Designing a nanobody against a PadR-family regulator

The starting design is a 115-residue nanobody modelled against a PadR-family DNA-binding transcriptional regulator from Halobacteria. Each verdict on binding rests on a predicted interface, so structures and outcomes alike are computed, not measured.

Target sequence: MTKFLQSGRRRDLCVLLADAGELSGQQLKTRLEAHYDEHLDPKSFYGTLDALVDSGFLDVRTEGLADRYSLTDGGRRRLDEHVAWVHEHVDAE

Starting design: QLQLVESGGGLVQAGGSMRLSCAASRNIVDHVMGWHRQAPGKQRELVAKIRSSKTIYADSVKGRFTISRDNTKNTVYLQMNSLKVEDTAVYYCAALDLLINEEYWGQGTQVTVSS

Numbering is sequential along each chain, with no antibody scheme. The binder surrounds target Leu65, a loop residue, with Val32 of CDR1, framework His36, Lys49 of CDR2 and Leu96 of CDR3. Lys49 also hydrogen-bonds to the target backbone at Gly64, Leu65 and Ala66 and forms a salt bridge with target Asp67. Binder Arg51 and Lys54 pair with Asp50 and Asp54 on a target helix, while binder Leu98, Leu99 and Asn101 rest against target Tyr46, Pro42 and Gln26, respectively.

All changes are to the binder and are made on the working design, the best one so far.

Problem: How does Gly34Tyr + Ile56Tyr compare with the starting design?

Solution: It ranks far worse. Gly34 hardly reaches target Leu65, whereas Tyr34 presses against it and hydrogen-bonds to its backbone. Other contacts form too, but binder Val32 and His36 lose Leu65, and Lys49 loses its bond to target Gly64. Tyr56 finds no steady partner. The added bulk may disturb the binder's fit around the loop.

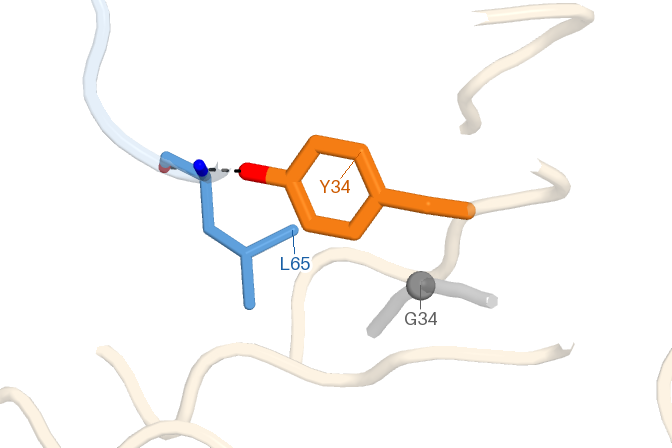
Gly34Tyr beside target Leu65, with the old side chain gray, the new one orange and the target blue. The close-ups each come from a single predicted structure, whose polar contacts are dashed; only those that persist from model to model count as bonds in the text.

Problem: What follows from Ala95Ile + Leu96Gly in CDR3?

Solution: This design comes out behind in the prediction. Glycine removes the side chain that covered target Leu65 and Ala66, while position 95 stays peripheral. The binder shifts, gaining salt bridges but losing its CDR3 packing against target Tyr46 and Pro42. Leu96 may help hold it in place.

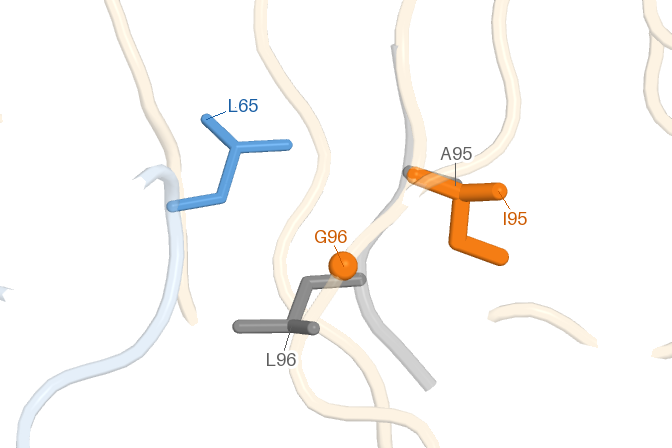
Ala95Ile + Leu96Gly near target Leu65, with the old binder laid onto the new pose.

Problem: How does Arg51Val + Lys54Arg fare in CDR2?

Solution: It is far less likely to bind, by the model. No reliable placement emerges, so the new contacts are unknown. Arg51 lay against target Tyr46 and paired with target Asp50, and a short, neutral valine cannot supply that salt bridge. Neither change is isolated here.

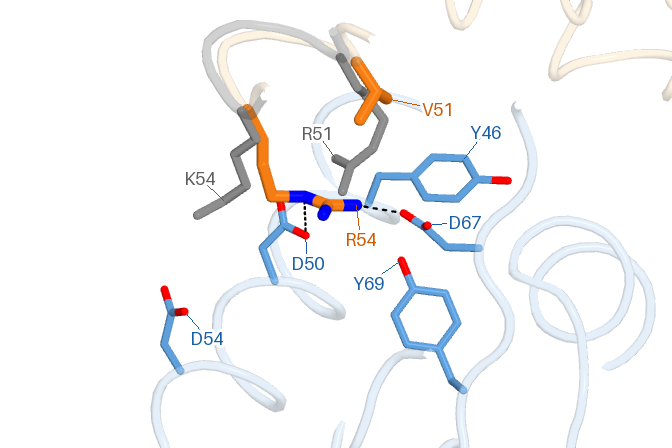
Arg51Val + Lys54Arg with target Tyr46, Asp50, Asp54 and Asp67.

Problem: What does Ala94Tyr + Leu99Tyr do to the design?

Solution: The pair is predicted to be severely damaging, and the binder's position becomes uncertain. Ala94 only grazed target Leu65, and Leu99 sat against target Pro42. Either new ring in CDR3 could be hard to accommodate.

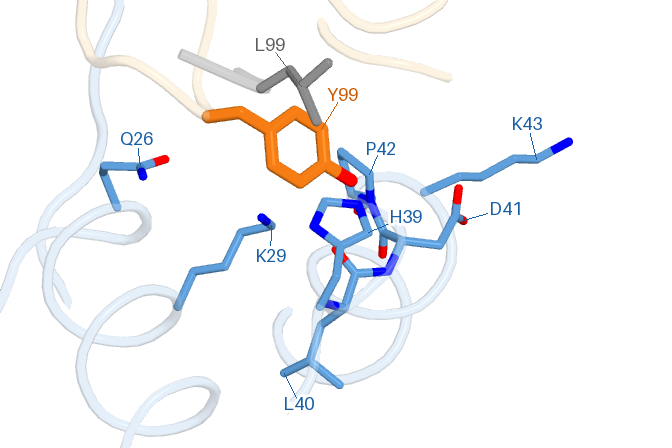
Leu99Tyr laid onto the earlier pose, near target His39, Asp41 and Pro42.

Problem: Where does Ile56Thr + Ala94Tyr rank?

Solution: Far worse, again without a dependable pose. The original residues made only glancing contact with target Thr62 and Leu65. Both designs containing Tyr94 lose their placement, which suggests, without proving it, that the base of CDR3 lacks room for a ring.

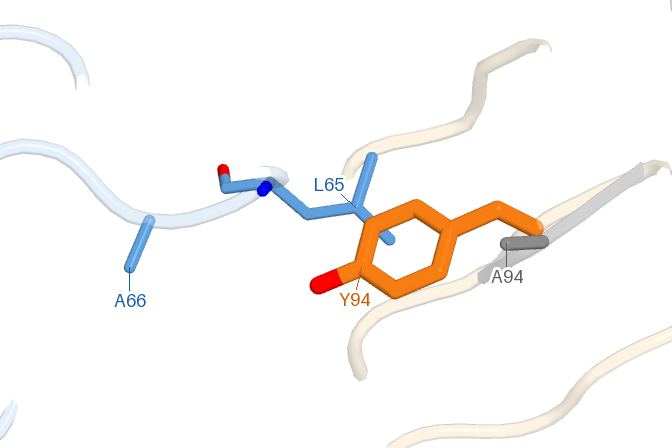
Ala94Tyr laid onto the earlier pose, beside target Leu65 and Ala66.

Problem: What is the effect of Lys54Arg + Ile56Tyr?

Solution: It comes out ahead in the prediction and becomes the working design. Lys54 formed a salt bridge only with target Asp54, but arginine's broad charged group reaches target Asp50 as well. Tyr56 lies against target Thr62, which isoleucine scarcely met. Either could supply the gain, and their earlier poor showings now point toward their companions, Arg51Val and Gly34Tyr.

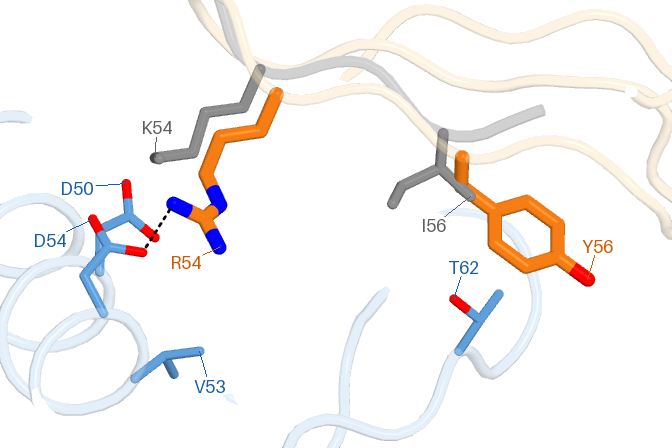
Lys54Arg + Ile56Tyr with target Asp50, Asp54 and Thr62.

Problem: How does the working design respond to Ala95Phe + Asn101Thr?

Solution: The combination is computed to be unfavorable. Thr101 keeps the packing against target Gln26 and adds a hydrogen bond to it. Phe95, like alanine, hardly meets target Leu65, though binder Ala94 now touches it. These contacts do not explain the decline.

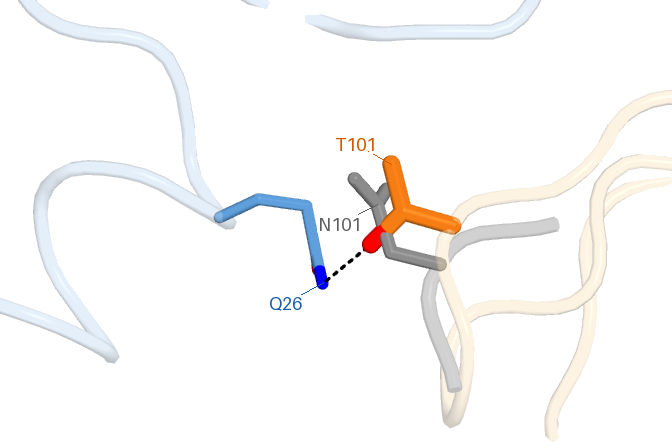
Asn101Thr beside target Gln26.

Problem: What happens with Val32Trp + Arg51Val?

Solution: The design ranks far worse and cannot be placed reliably. A large ring replaces the compact valine beside target Leu65, and the charge that paired with target Asp50 disappears. Both designs with Val51 lose their pose, implicating that change, although tryptophan may contribute.

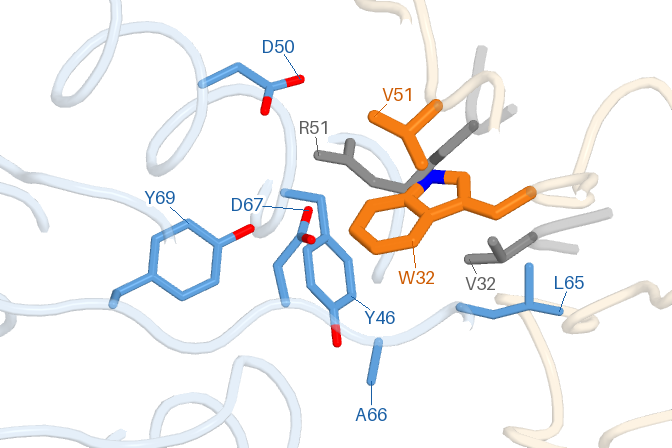
Val32Trp + Arg51Val with target Tyr46, Asp50 and Leu65.

Problem: How does Leu96Ile + Leu98Phe compare?

Solution: It falls far behind in the prediction. Ile96 keeps target Leu65 but loses Ala66, Phe98 meets target Tyr46 as leucine did, and binder Asn101 leaves target Gln26. Both replacements are hydrophobic, so shape appears to matter in this part of CDR3.

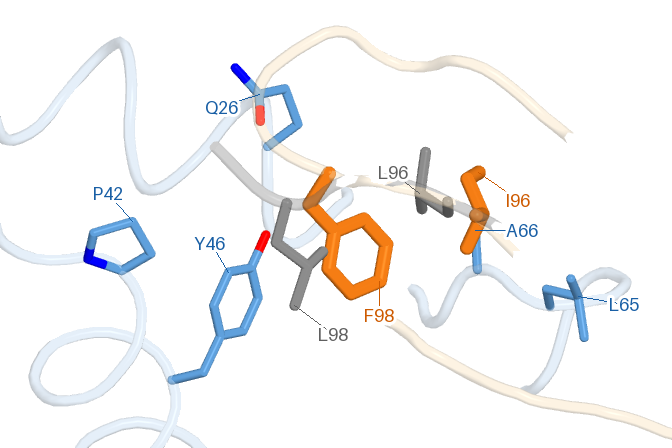
Leu96Ile + Leu98Phe with target Gln26, Tyr46, Leu65 and Ala66.

Problem: What comes of Leu99Ile + Glu103Leu?

Solution: The pair is predicted to be tolerated, ranking about level, and is not carried forward. Ile99 largely withdraws from target Pro42, while Leu103 settles against target Leu65, which glutamate only brushed. The two effects may cancel, or both may be small.

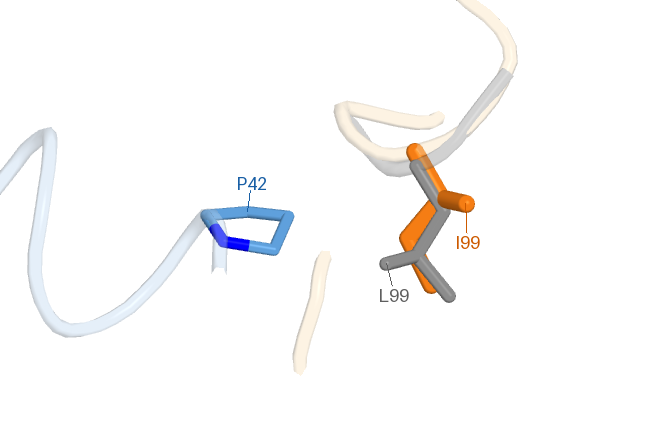
Leu99Ile beside target Pro42.

Problem: What does the model make of Arg54Gln + Leu96Phe?

Solution: It finds binding much less likely. Neutral Gln54 still touches target Asp50 but loses the salt bridges to it and target Asp54. Phe96 keeps target Leu65 while trading target Ala66 for Gln26. Lost charge, altered shape or both could be responsible.

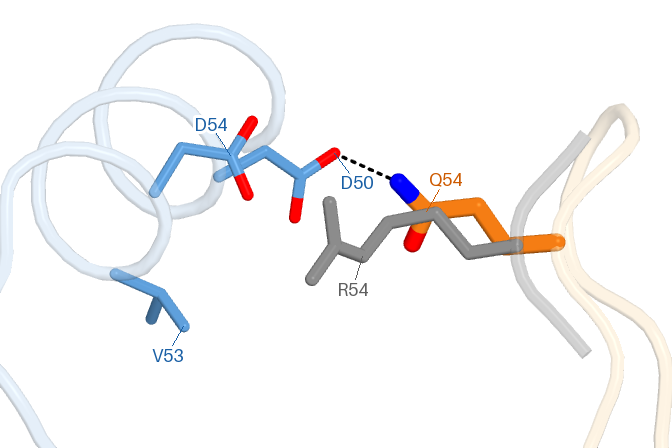
Arg54Gln with target Asp50, Val53 and Asp54.

Problem: How does Gly34Tyr + Leu98Tyr turn out?

Solution: It is computed to be strongly unfavorable. Tyr98 keeps target Tyr46 and adds Pro42. Tyr34 again bonds to the backbone of target Leu65, and binder Val32 and His36 again lose that residue. The repetition suggests that Gly34 leaves space the target loop needs.

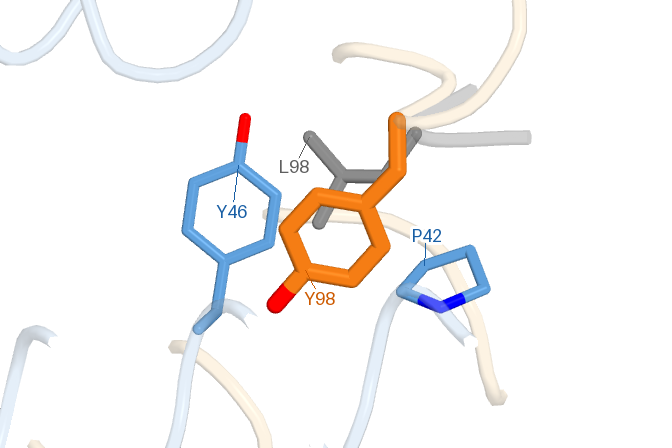
Leu98Tyr with target Pro42 and Tyr46.

Problem: Where does Val32Thr + Ser52Phe stand?

Solution: It ranks better, and both changes join the working design. Ser52 had no steady partner, whereas Phe52 lies across target Pro42, Lys43 and Tyr46. Thr32, similar in size to valine, keeps target Leu65. Binder Arg51 gains a salt bridge to target Asp67, and the Leu98 backbone bonds to target Gln26. The ring's coverage of the helix is a plausible cause, though it is not tested alone.

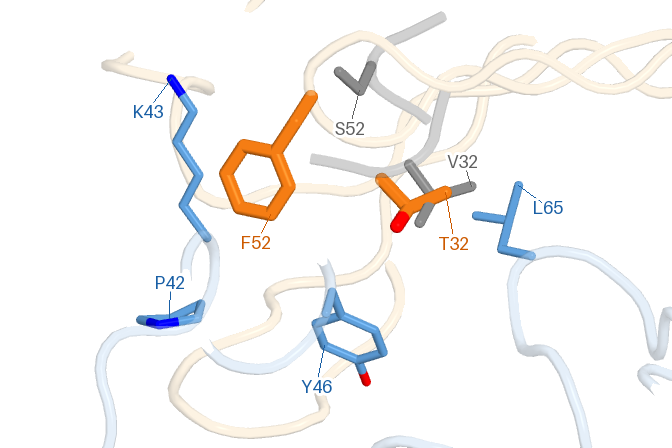
Val32Thr + Ser52Phe with target Pro42, Lys43, Tyr46 and Leu65.

Problem: What is the outcome of Thr32Trp + Glu103Tyr?

Solution: These changes are predicted to be highly damaging. Both positions touch target Leu65 before and after, but binder Phe52 loses target Pro42 and Tyr46, and Arg51 loses target Asp67. Bulk around the loop may lever CDR2 out of position.

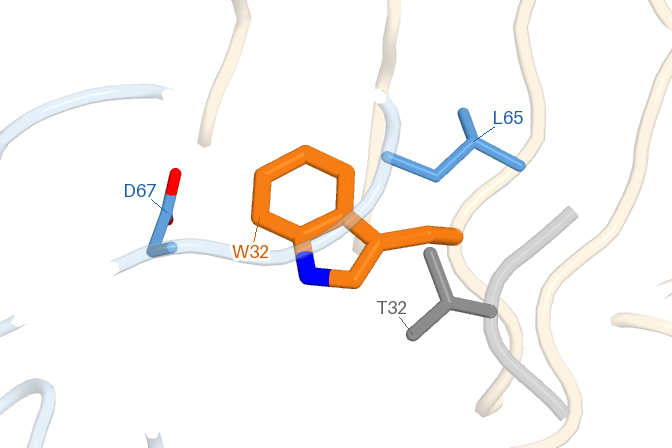
Thr32Trp with target Leu65 and Asp67.

Problem: How does Leu98Lys + Leu99Ile fare?

Solution: The prediction puts it far behind. Lys98 still meets target Tyr46 but loses the backbone bond to target Gln26, and Ile99 leaves target Pro42. Since Leu99Ile was tolerated in another pairing, the charge at a hydrophobic packing position is the likelier cause.

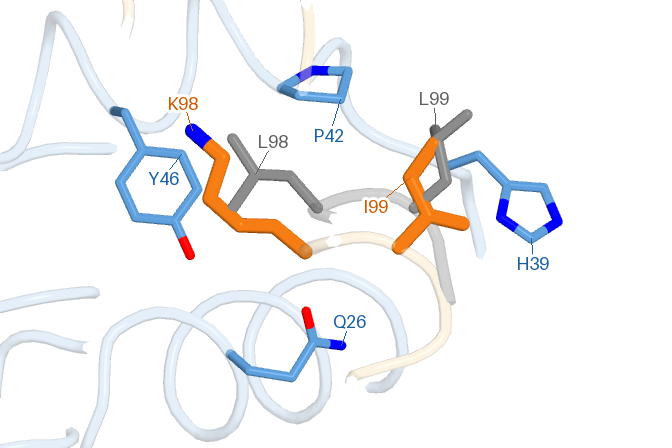
Leu98Lys + Leu99Ile with target Gln26, Pro42 and Tyr46.

Problem: What results from Tyr56Lys + Leu98Gly?

Solution: The design ranks far worse. Lys56 keeps target Thr62 and adds a hydrogen bond to it, but Gly98 gives up target Tyr46 and the bond to Gln26. Binder Leu99 and Asn101 also lose their partners, suggesting that Leu98 supports this stretch of CDR3.

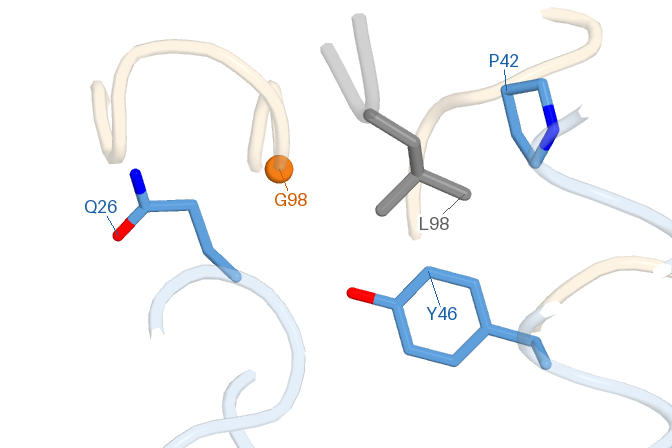
Leu98Gly with target Gln26, Pro42 and Tyr46.

Problem: How does Arg54Gly + Leu99Trp compare with the working design?

Solution: It comes out about even in the prediction and is not kept. Gly54 loses the salt bridges to target Asp50 and Asp54, while Trp99 extends the packing from target Pro42 to Leu40 and Asp41. Binder Leu96 loses target Ala66, and Leu98 its bond to target Gln26. The broader packing may offset these losses, or Arg54 may matter less than its contacts suggest.

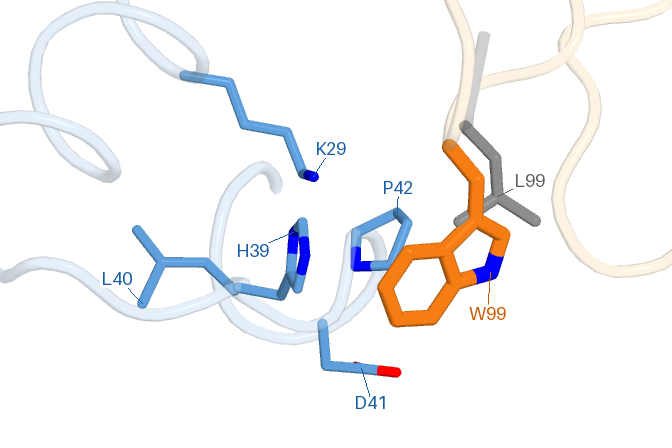
Leu99Trp with target Leu40, Asp41 and Pro42.

Problem: What does Lys49Ser + Tyr56Glu do?

Solution: By the model, it makes binding less likely. Short, neutral Ser49 loses lysine's bonds to the target loop backbone and its salt bridge with target Asp67. Glu56 leaves target Thr62, and CDR3 contacts with target Gln26 and Pro42 are lost too. Either change could account for the drop.

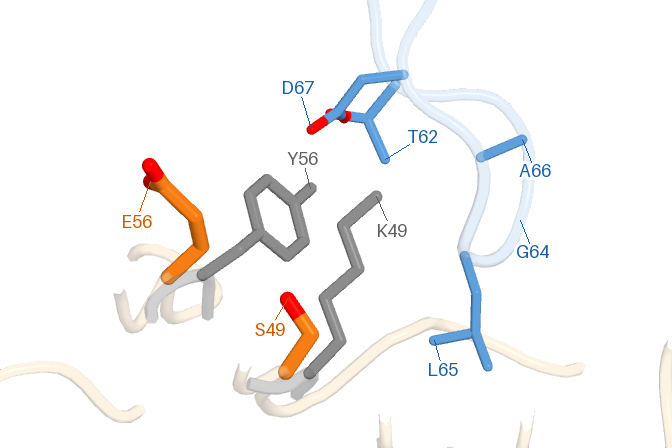
Lys49Ser + Tyr56Glu with target Thr62, Gly64, Leu65, Ala66 and Asp67.

The best design overall carries Val32Thr + Ser52Phe + Lys54Arg + Ile56Tyr. It ranks far better than the start, and its interface is predicted with confidence.

Final design: QLQLVESGGGLVQAGGSMRLSCAASRNIVDHTMGWHRQAPGKQRELVAKIRFSRTYYADSVKGRFTISRDNTKNTVYLQMNSLKVEDTAVYYCAALDLLINEEYWGQGTQVTVSS

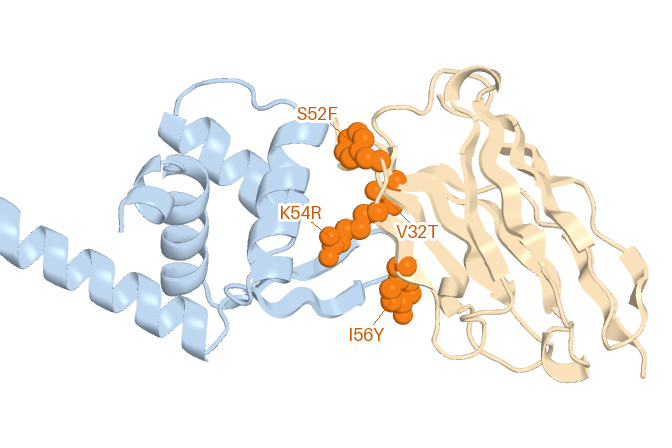
The final complex, with the target pale blue, the binder pale orange and side chains that differ from the start as orange spheres.

The predictions favor a binder that encloses target Leu65 without crowding it, using a compact residue at 32, glycine at 34, His36 and Leu96, with Lys49 bonding to the loop's backbone. They also favor positive side chains facing target Asp50, Asp54 and Asp67. Binder Arg51 appears especially important, whereas Arg54 can be given up at little computed cost when Trp99 comes with the change.

Aromatic binder residues at 52 and 56 appear to suit the target's Pro42-to-Tyr46 surface and Thr62, respectively. Leucine is preferred at binder position 98, against target Tyr46, while 99 allows some variety. Although every design pairs its changes, the predictions argue against large rings at binder positions 32, 34 and 94, against replacing Leu96 or Leu98, and against removing the positive charge at 49 or 51.